# Interface mutations in a nanobody against a bacterial MoaD/ThiS family protein

The starting design is a 121-residue nanobody (VHH) that sits against its target, a bacterial MoaD/ThiS family protein, using all three CDR loops and part of its framework. Every structure and every effect on binding described here is predicted by computation, not measured.

Target sequence: MPTVHIPALFRERCGGAAAVQVEGRTLGELLLELDRRCPGIYGLIVENGAIRPELAIAIRGEVGTYSLDEPIDPDADVAIVPAIAGGRS

Starting nanobody: QVQLQESGGGLVQPGGSLRLSCAASGFTFSDHDMYWVRQAPEKGLEWVSTIMSVGNPTYYKESVKGRFTVSRDNAKNTLYLQMNSLKPEDAAQYYCATDRGDATPHLSFYRGQGTQVTVSS

Modelled complex:
């Protein structure tokens, strides 16, 4: 079961949990399941069918721009990371 | 009120090392993820590293991975960045940062005044 690491900014929605294990075969499915555990978190992460530009995703420690169709291995670590460098243009 | 104070910058030769520190006050440091960002002259802010509130996991910009190590001491309210094998492209004003703690779709952050890192041959 994939593990999702929750940034401190969003942890209140997850009952204070720093990590949550949820099912999902793609990033999009994973985030929808995450929303069931953390009400409202999907809309904070996804906009118009893509990860919001203020955020980045790390999969197995690799930070990048991933589509919602990105495959997720059953034992993957996934993290949601604020993309702070985008705040100044 | 949130205060962040960076220190430890300086002038080093290529291949050299520096250790940056960030002293934090005015908030519960152990409840916040912390970030290092940098800005070179006439360039925008660039994300460098993230460390989660409990000290792991850590994340790095690809170009610094393996050379930089972020760490924190929650008992001392201090964030660190160990920079090894420094390159001229690492020269910048370095800032520590934390989010403002609101759970909104628009992220904002506090940062300090920064500390200058200069790399010259």
């Amino acid at each position: 079961m994939p593990t999702v690491h929750i940034p401190a900014l969003f942890r209140e929605r997850c009952g204070g949990a720093a990590a949550v294990q949820v099912e999902g075969r793609t990033l999009g499915e994973l985030l929808l399941e995450l929303d069931r555990r953390c009400p409202g978190i999907y809309g904070l992460i996804v906009e118009n069918g893509a990860i919001r530009p203020e955020l980045a995703i790390a999969i197995r420690g690799e930070v990048g721009t991933y589509s919602l169709d990105e495959p997720i291995d059953p034992d993957a670590d996934v993290a949601i990371v604020p993309a702070i460098a985008g705040g100044r243009s | 009120q949130v205060q962040l104070q960076e220190s430890g910058g300086g002038l080093v030769q290529p291949g050299g090392s520096l250790r940056l520190s960030c002293a934090a006050s005015g908030f519960t440091f152990s409840d916040h993820d912390m970030y290092w960002v940098r800005q070179a002259p006439e360039k925008g802010l660039e994300w460098v590293s993230t460390i989660m509130s409990v000290g792991n996991p850590t994340y790095y910009k690809e170009s610094v991975k393996g050379r930089f190590t972020v760490s924190r001491d929650n008992a001392k309210n201090t964030l660190y960045l160990q920079m090894n094998s420094l390159k001229p492209e690492d020269a910048a004003q370095y800032y520590c940062a934390t989010d403002r703690g609101d759970a909104t779709p628009h992220l904002s952050f506090y940062r300090g005044q920064g500390t200058q890192v200069t790399v010259s041959s």

Residues are numbered sequentially along each chain, not by an antibody scheme. In CDR1, Asp33 forms a salt bridge with target Arg11 and a hydrogen bond to the backbone of target Ala8, while Tyr35 lies against target Pro82 and Ile84. In CDR2, Ser53 hydrogen-bonds to target Arg11, Pro57 rests on target His5, and Tyr59 covers target Ala58, Gly61, Ala79 and Val81. In CDR3, Asp99 meets target Leu9, Leu107 spans target Leu9, Glu54 and Pro82, and Phe109 leans on target Ile84. Framework residues Val37 and Trp47 contact target Ile84 and Val63, respectively. This design is the first running best, and each round is built on, and compared with, the running best at that point.

1. The mutation p.His106Trp in CDR3 has a neutral predicted effect. The histidine only grazes target Glu54, whereas the larger tryptophan lies against target Leu44, Glu54 and Leu55. However, the nanobody shifts, and its Tyr35 loses contact with target Ile84. New packing in one place may be offset by lost packing in another, and the mutation is not kept.

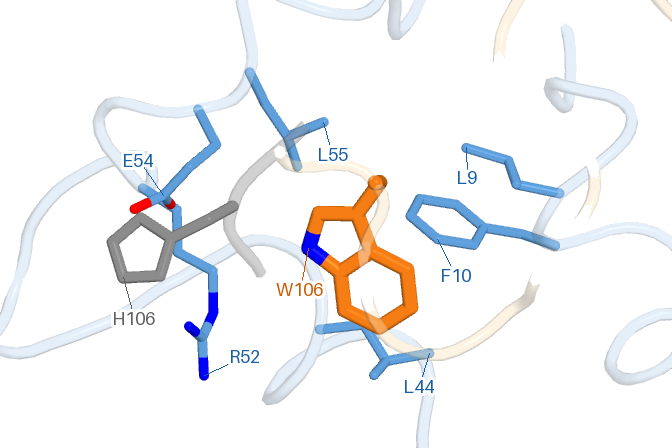
The p.His106Trp site near target Leu44, Glu54 and Leu55, with the old binder laid onto the new pose, the old side chain gray, the new one orange and target residues blue. Each close-up shows one of several predicted models, with close polar atoms joined by dashes; only those that persist from model to model count as bonds in the text.

2. With p.Asp33Pro in CDR1, the predicted effect is negative. Proline has no carboxylate to pair with target Arg11 or accept a hydrogen bond from the Ala8 backbone, and it restricts the loop's own backbone. Either could matter, but the variant cannot be placed reliably on the target, so these reasons are inferences. Asp33 stays.

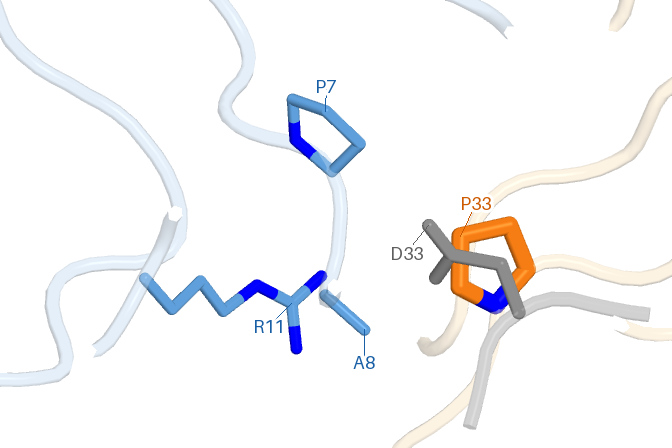
The p.Asp33Pro site with target Pro7, Ala8 and Arg11.

3. Combining p.Asp33Tyr in CDR1 with p.Ser53Ala in CDR2 gives a predicted loss. The original side chains both engage target Arg11, but tyrosine lacks the charge of one and alanine the hydroxyl of the other. The arginine is plausibly left without polar partners, although the new arrangement is uncertain and neither mutation can be blamed alone.

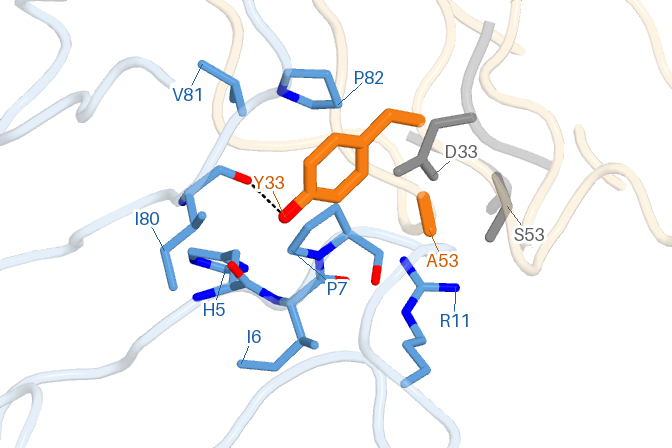
The p.Asp33Tyr and p.Ser53Ala sites with target residues including Pro7 and Arg11.

4. After p.Asp31Trp in CDR1 and p.Asp102Trp in CDR3, the modelled interface deteriorates. The aspartates lie at its rim, brushing target Ala8 and Leu9, respectively. Bulky rings might be hard to accommodate there, but no dependable placement emerges, and the light original contacts do not explain the loss.

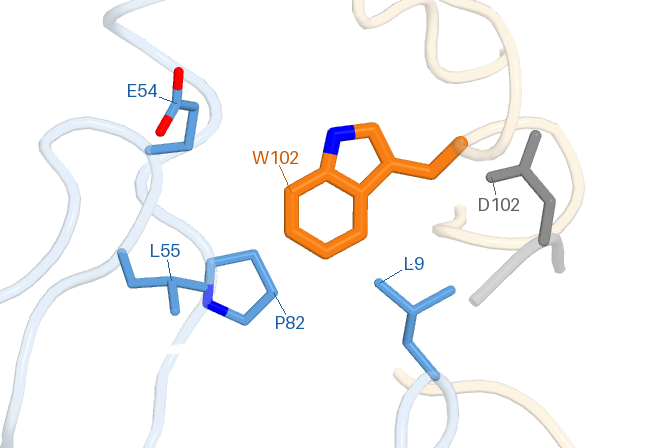
The p.Asp102Trp site, laid onto the earlier design's pose, with target Leu9, Glu54, Leu55 and Pro82.

5. The CDR3 pair p.Ala103Ser and p.Phe109Met has a negative predicted effect. Ala103 only skims target Leu9 and Leu44, while Phe109 presses against target Ile84. A flexible methionine may cover that branched side chain less well than a flat ring does. The variant's position is unresolved, however, and the serine may also contribute.

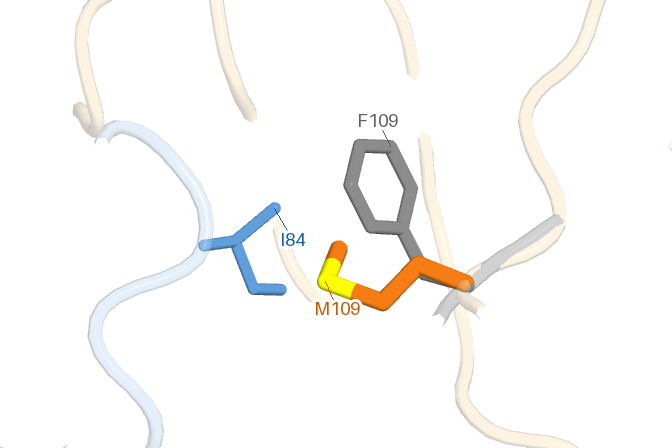
The p.Phe109Met site beside target Ile84, laid onto the earlier design's pose.

6. Introducing p.Pro57Thr in CDR2 and p.Phe109Asn in CDR3 brings a predicted loss. Polar side chains replace the rings that rest on target His5 and Ile84, and the new contacts cannot be assigned with confidence. Rounds 5 and 6 together suggest that target Ile84 suits an aromatic partner at nanobody position 109, though neither isolates that position.

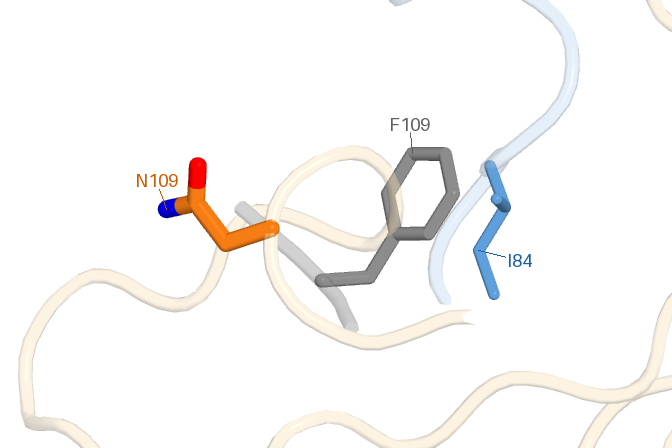
The p.Phe109Asn site beside target Ile84, laid onto the earlier design's pose.

7. For p.Asp31Tyr and p.Asp33Ile, both in CDR1, the predicted effect is negative. Asp31 scarcely reaches target Ala8, whereas Asp33 bonds to its backbone and pairs with target Arg11. The hydrocarbon side chain of isoleucine can do neither. That is a likely cause, although there is no trustworthy model of this complex to confirm it.

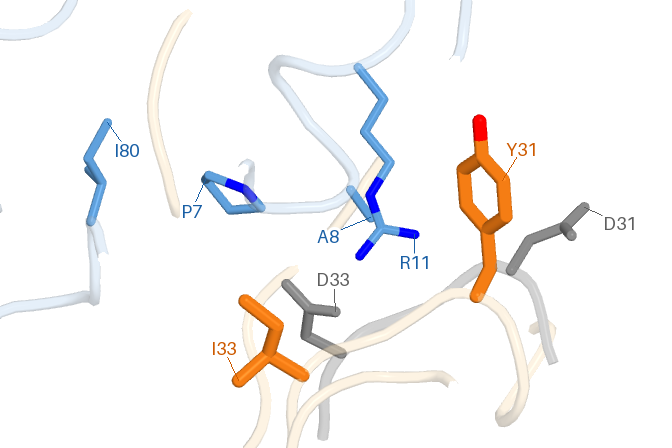
The p.Asp31Tyr and p.Asp33Ile sites with target Pro7, Ala8, Arg11 and Ile80.

8. The CDR3 mutation p.Thr104Ala leaves the modelled interface about as good as before. Neither threonine nor alanine keeps a stable contact with the target in this design, so trimming the side chain appears to cost little. The starting design remains the running best.

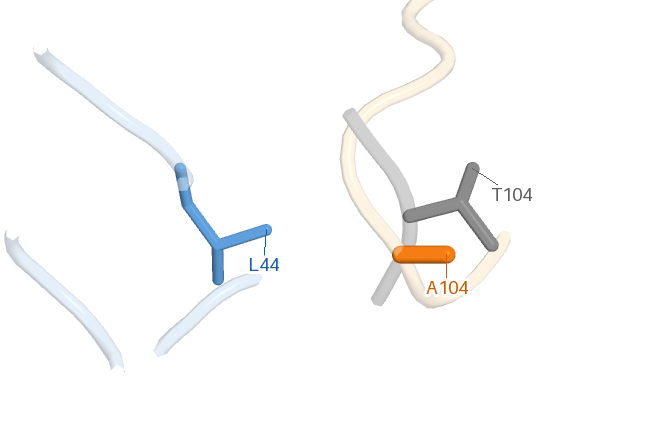
The p.Thr104Ala site with target Leu44.

9. Pairing p.Asp33Tyr in CDR1 with p.Asp99Thr in CDR3 results in a predicted loss. The first removes the charge facing target Arg11, and the second alters a side chain lying against target Leu9. How this variant sits is unclear. Proline, tyrosine and isoleucine at position 33 all accompany losses, which points to the missing carboxylate as a shared cause.

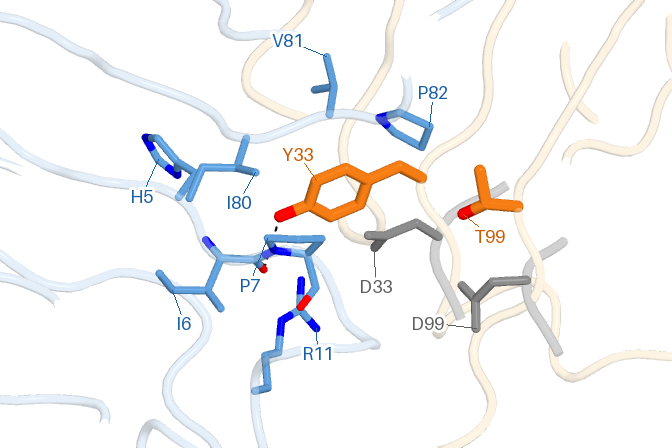
The p.Asp33Tyr and p.Asp99Thr sites with target residues including Pro7, Arg11 and Pro82.

10. With p.Ser53Thr in CDR2 and p.Asp99Ser in CDR3, the prediction is essentially unchanged. Threonine retains a hydroxyl and the hydrogen bond to target Arg11, while the smaller Ser99 makes only slight contact with target Leu9. The result suggests that the charge at position 99 is dispensable. Neither mutation is carried forward.

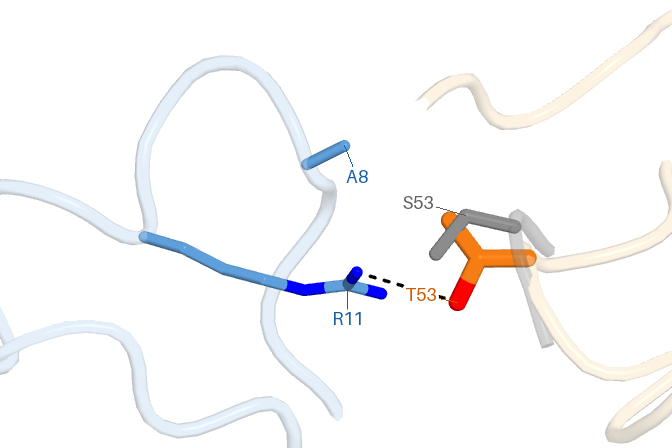
The p.Ser53Thr site with target Ala8 and Arg11.

11. Together, p.His32Ser in CDR1 and p.Asp102Lys in CDR3 produce no clear predicted change. Position 32 gives up a marginal contact with target Ala8, and position 102 still just brushes target Leu9 despite its reversed charge. Elsewhere, nanobody Val54 and Ala103 settle against target Ala18 and Leu9, respectively, while Pro57 loses its packing against target His5. These changes may balance out, and the running best stands.

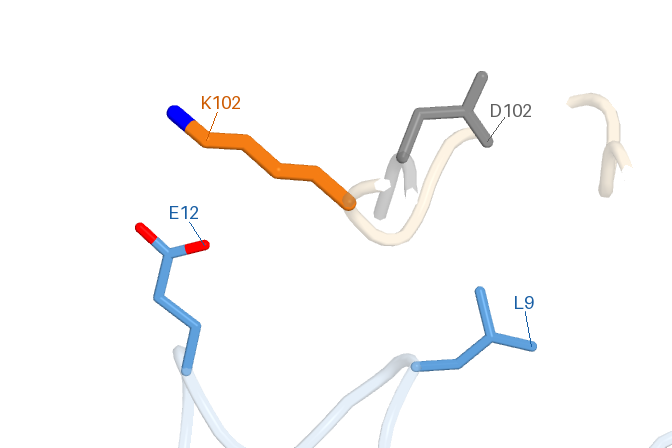
The p.Asp102Lys site with target Leu9 and Glu12.

12. When p.Met52Glu in CDR2 accompanies p.Ala103Phe in CDR3, the modelled interface deteriorates. Met52 sits loosely among target His5, Ile6, Pro7, Arg11 and Ile80, and Ala103 lies just within reach of target Leu9 and Leu44. Glutamate may be costly to bury in partly nonpolar surroundings, or phenylalanine may crowd its neighbours. With the variant's placement in doubt, both explanations remain open.

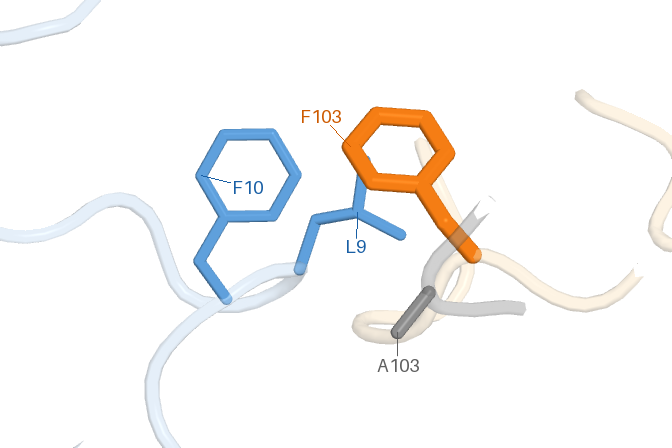
The p.Ala103Phe site, laid onto the earlier design's pose, with target Leu9 and Phe10.

13. Combining p.Met52Tyr in CDR2 with p.Asp99Thr in CDR3 gives a predicted gain. In place of methionine's loose contacts, tyrosine fits against target His5, Ile6 and Pro7 and hydrogen-bonds to the backbone of target His5 and Ile80. Thr99 keeps the contact with target Leu9 and adds Pro82, nonpolar neighbours that should suit its methyl group. Both sites appear better filled, so the credit cannot be divided. This variant becomes the running best.

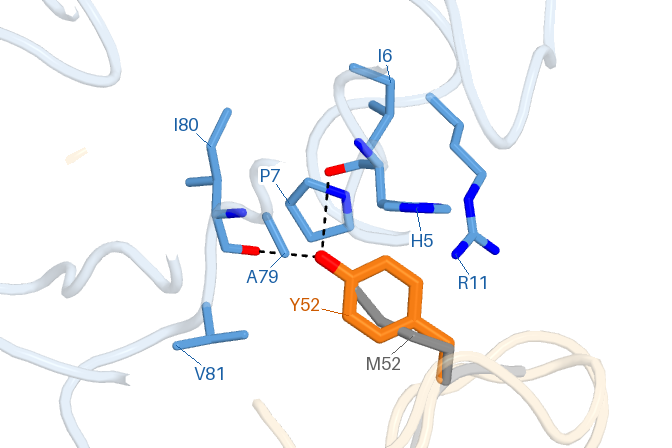
The p.Met52Tyr site with target residues including His5, Ile6, Pro7 and Ile80.

14. For p.Tyr52Phe in CDR2, the predicted effect is positive. Removing the hydroxyl eliminates the hydrogen bonds to the target backbone, yet the ring stays against target His5 and Pro7 and exchanges Ile6 for Val81. A buried hydroxyl must repay the cost of leaving water, and here the fit of the ring seems to matter more than its hydrogen bonding. Phe52 joins Thr99 in the running best.

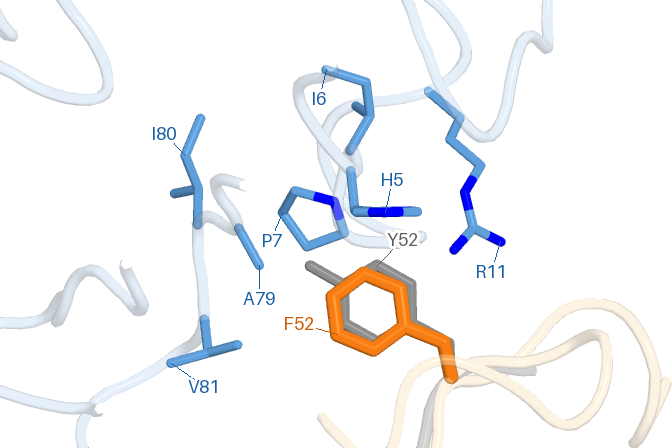
The p.Tyr52Phe site with target residues including His5, Pro7 and Val81.

15. A change in CDR1, p.Tyr35Asn, brings a predicted loss. Tyrosine spans target Pro82 and Ile84, but the shorter, polar asparagine reaches only Ile84. Nanobody Trp47 also loses target Ile84, and nanobody Leu107 loses target Pro82. The ring probably both covers this nonpolar patch and supports its neighbours there, and Tyr35 is retained.

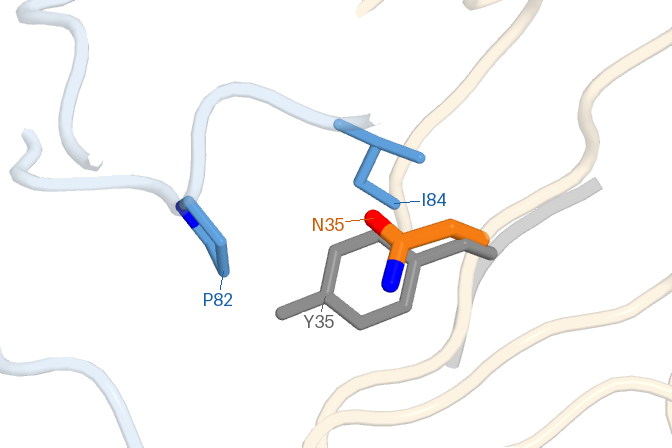
The p.Tyr35Asn site with target Pro82 and Ile84.

16. After p.Val54Gly in CDR2 and p.Thr104Ile in CDR3, the modelled interface improves. Unlike in round 8, Thr104 now engages the target, hydrogen-bonding to the Leu44 backbone and touching Leu55. Isoleucine trades these for packing against target Phe10, Arg52 and Glu54, whose ring and methylene groups can suit a hydrophobic partner. Position 54 has no lasting target contact before or after, but glycine could act through loop shape, so the gain belongs to the pair. Both enter the running best.

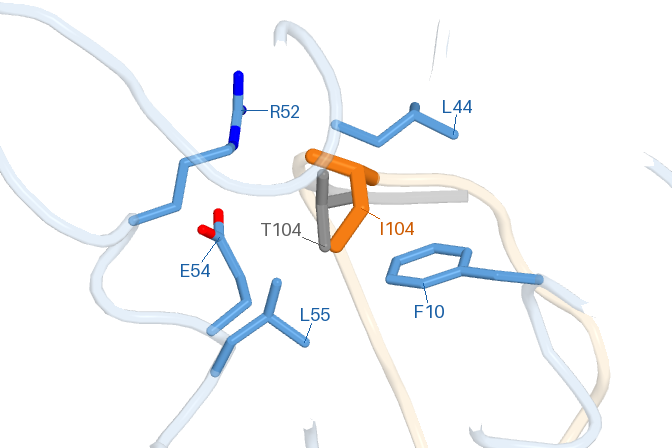
The p.Thr104Ile site with target Phe10, Leu44, Arg52, Glu54 and Leu55.

17. The CDR3 mutations p.Thr99Asp and p.Ile104Ser have a negative predicted effect. Asp99 keeps target Leu9 but loses Pro82. Ser104 makes a backbone hydrogen bond to target Arg52 but gives up isoleucine's packing, while nanobody Ala103 comes to rest on target Phe10. The new contacts apparently fail to make up for the lost nonpolar coverage, and both mutations are dropped.

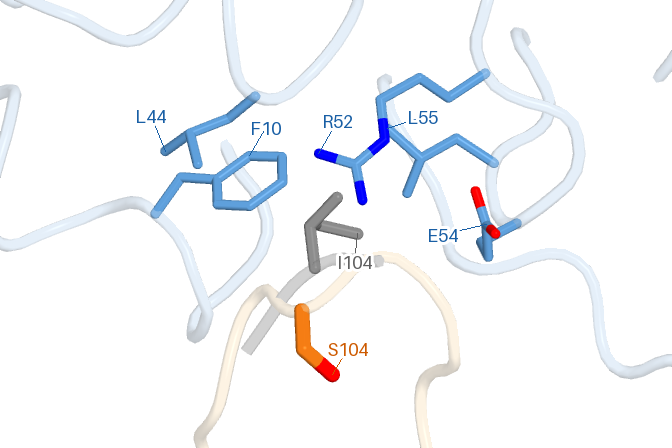
The p.Ile104Ser site with target residues including Phe10, Arg52 and Glu54.

18. With p.Asp31Met in CDR1 and p.Pro57Ser in CDR2, the predicted loss is large. Position 31 remains at the fringe of target Ala8 and Arg11, while serine retains little of proline's contact with target His5. Nanobody Thr99 also loses target Leu9, although framework Leu45 gains target Ala85. Proline may help by stiffening CDR2 as well as by packing, but these modest contact changes do not fully explain so large a loss. Neither mutation is kept.

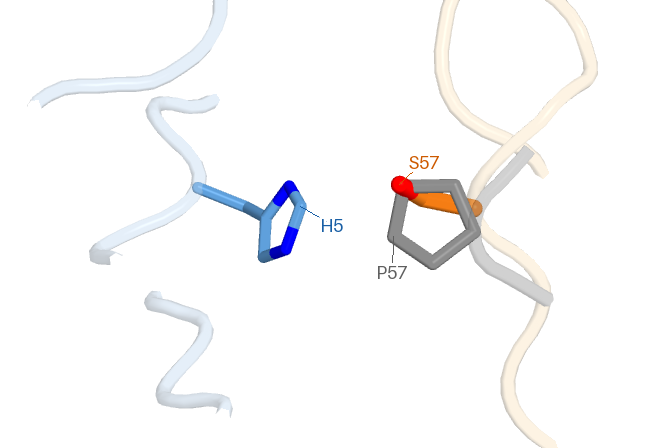
The p.Pro57Ser site with target His5.

The best design overall is the variant from round 16, which differs from the start by p.Met52Phe, p.Val54Gly, p.Asp99Thr and p.Thr104Ile. Its predicted gain over the starting design is large, and its interface is modelled with confidence.

Final nanobody: QVQLQESGGGLVQPGGSLRLSCAASGFTFSDHDMYWVRQAPEKGLEWVSTIFSGGNPTYYKESVKGRFTVSRDNAKNTLYLQMNSLKPEDAAQYYCATTRGDAIPHLSFYRGQGTQVTVSS

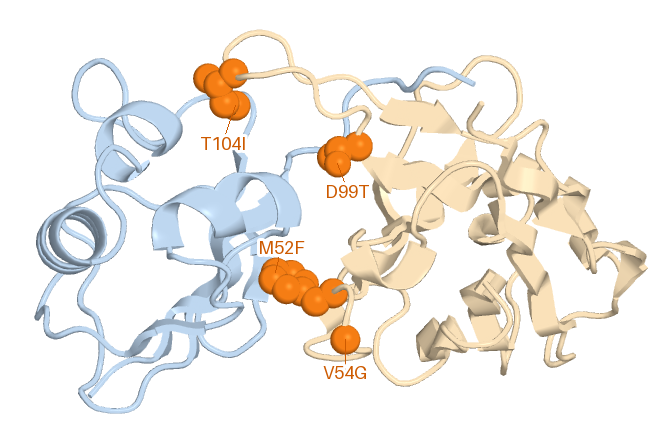
The whole final complex, with the target pale blue, the nanobody pale orange and side chains that differ from the start shown as orange spheres.

Against this target, the predictions favor a small polar anchor within a broad, mostly nonpolar interface. The anchor is a carboxylate at nanobody position 33, directed at target Arg11 and the Ala8 backbone. A small hydroxyl-bearing residue at position 53 supports it, with serine and threonine each able to bond to that arginine.

Around the anchor, the predictions favor an aromatic ring at position 52, phenylalanine ahead of tyrosine, against target His5, Pro7 and Val81. Target Pro82 and Ile84 are covered by nanobody Tyr35 and Phe109, helped by Val37, Trp47 and Leu107. Nanobody Pro57 rests on target His5, and Tyr59 lies across target Ala58, Gly61, Val63 and Ala79, while framework Leu45 and Lys65 reach target Gly86 and the Gly61 backbone. In CDR3, the favored combination has threonine at 99 against target Leu9 and Pro82, and isoleucine at 104 against target Phe10, Arg52 and Glu54, although neither is tested alone.

The predictions disfavor removing the carboxylate at 33 or exchanging the ring at 35 for a small polar side chain. On the weaker evidence of paired mutations, they also disfavor replacing Pro57 or Phe109, placing a charge at 52, and shrinking Ile104 to serine. Added bulk at rim positions 31, 102, 103 and 106 brings no predicted gain in the variants tried.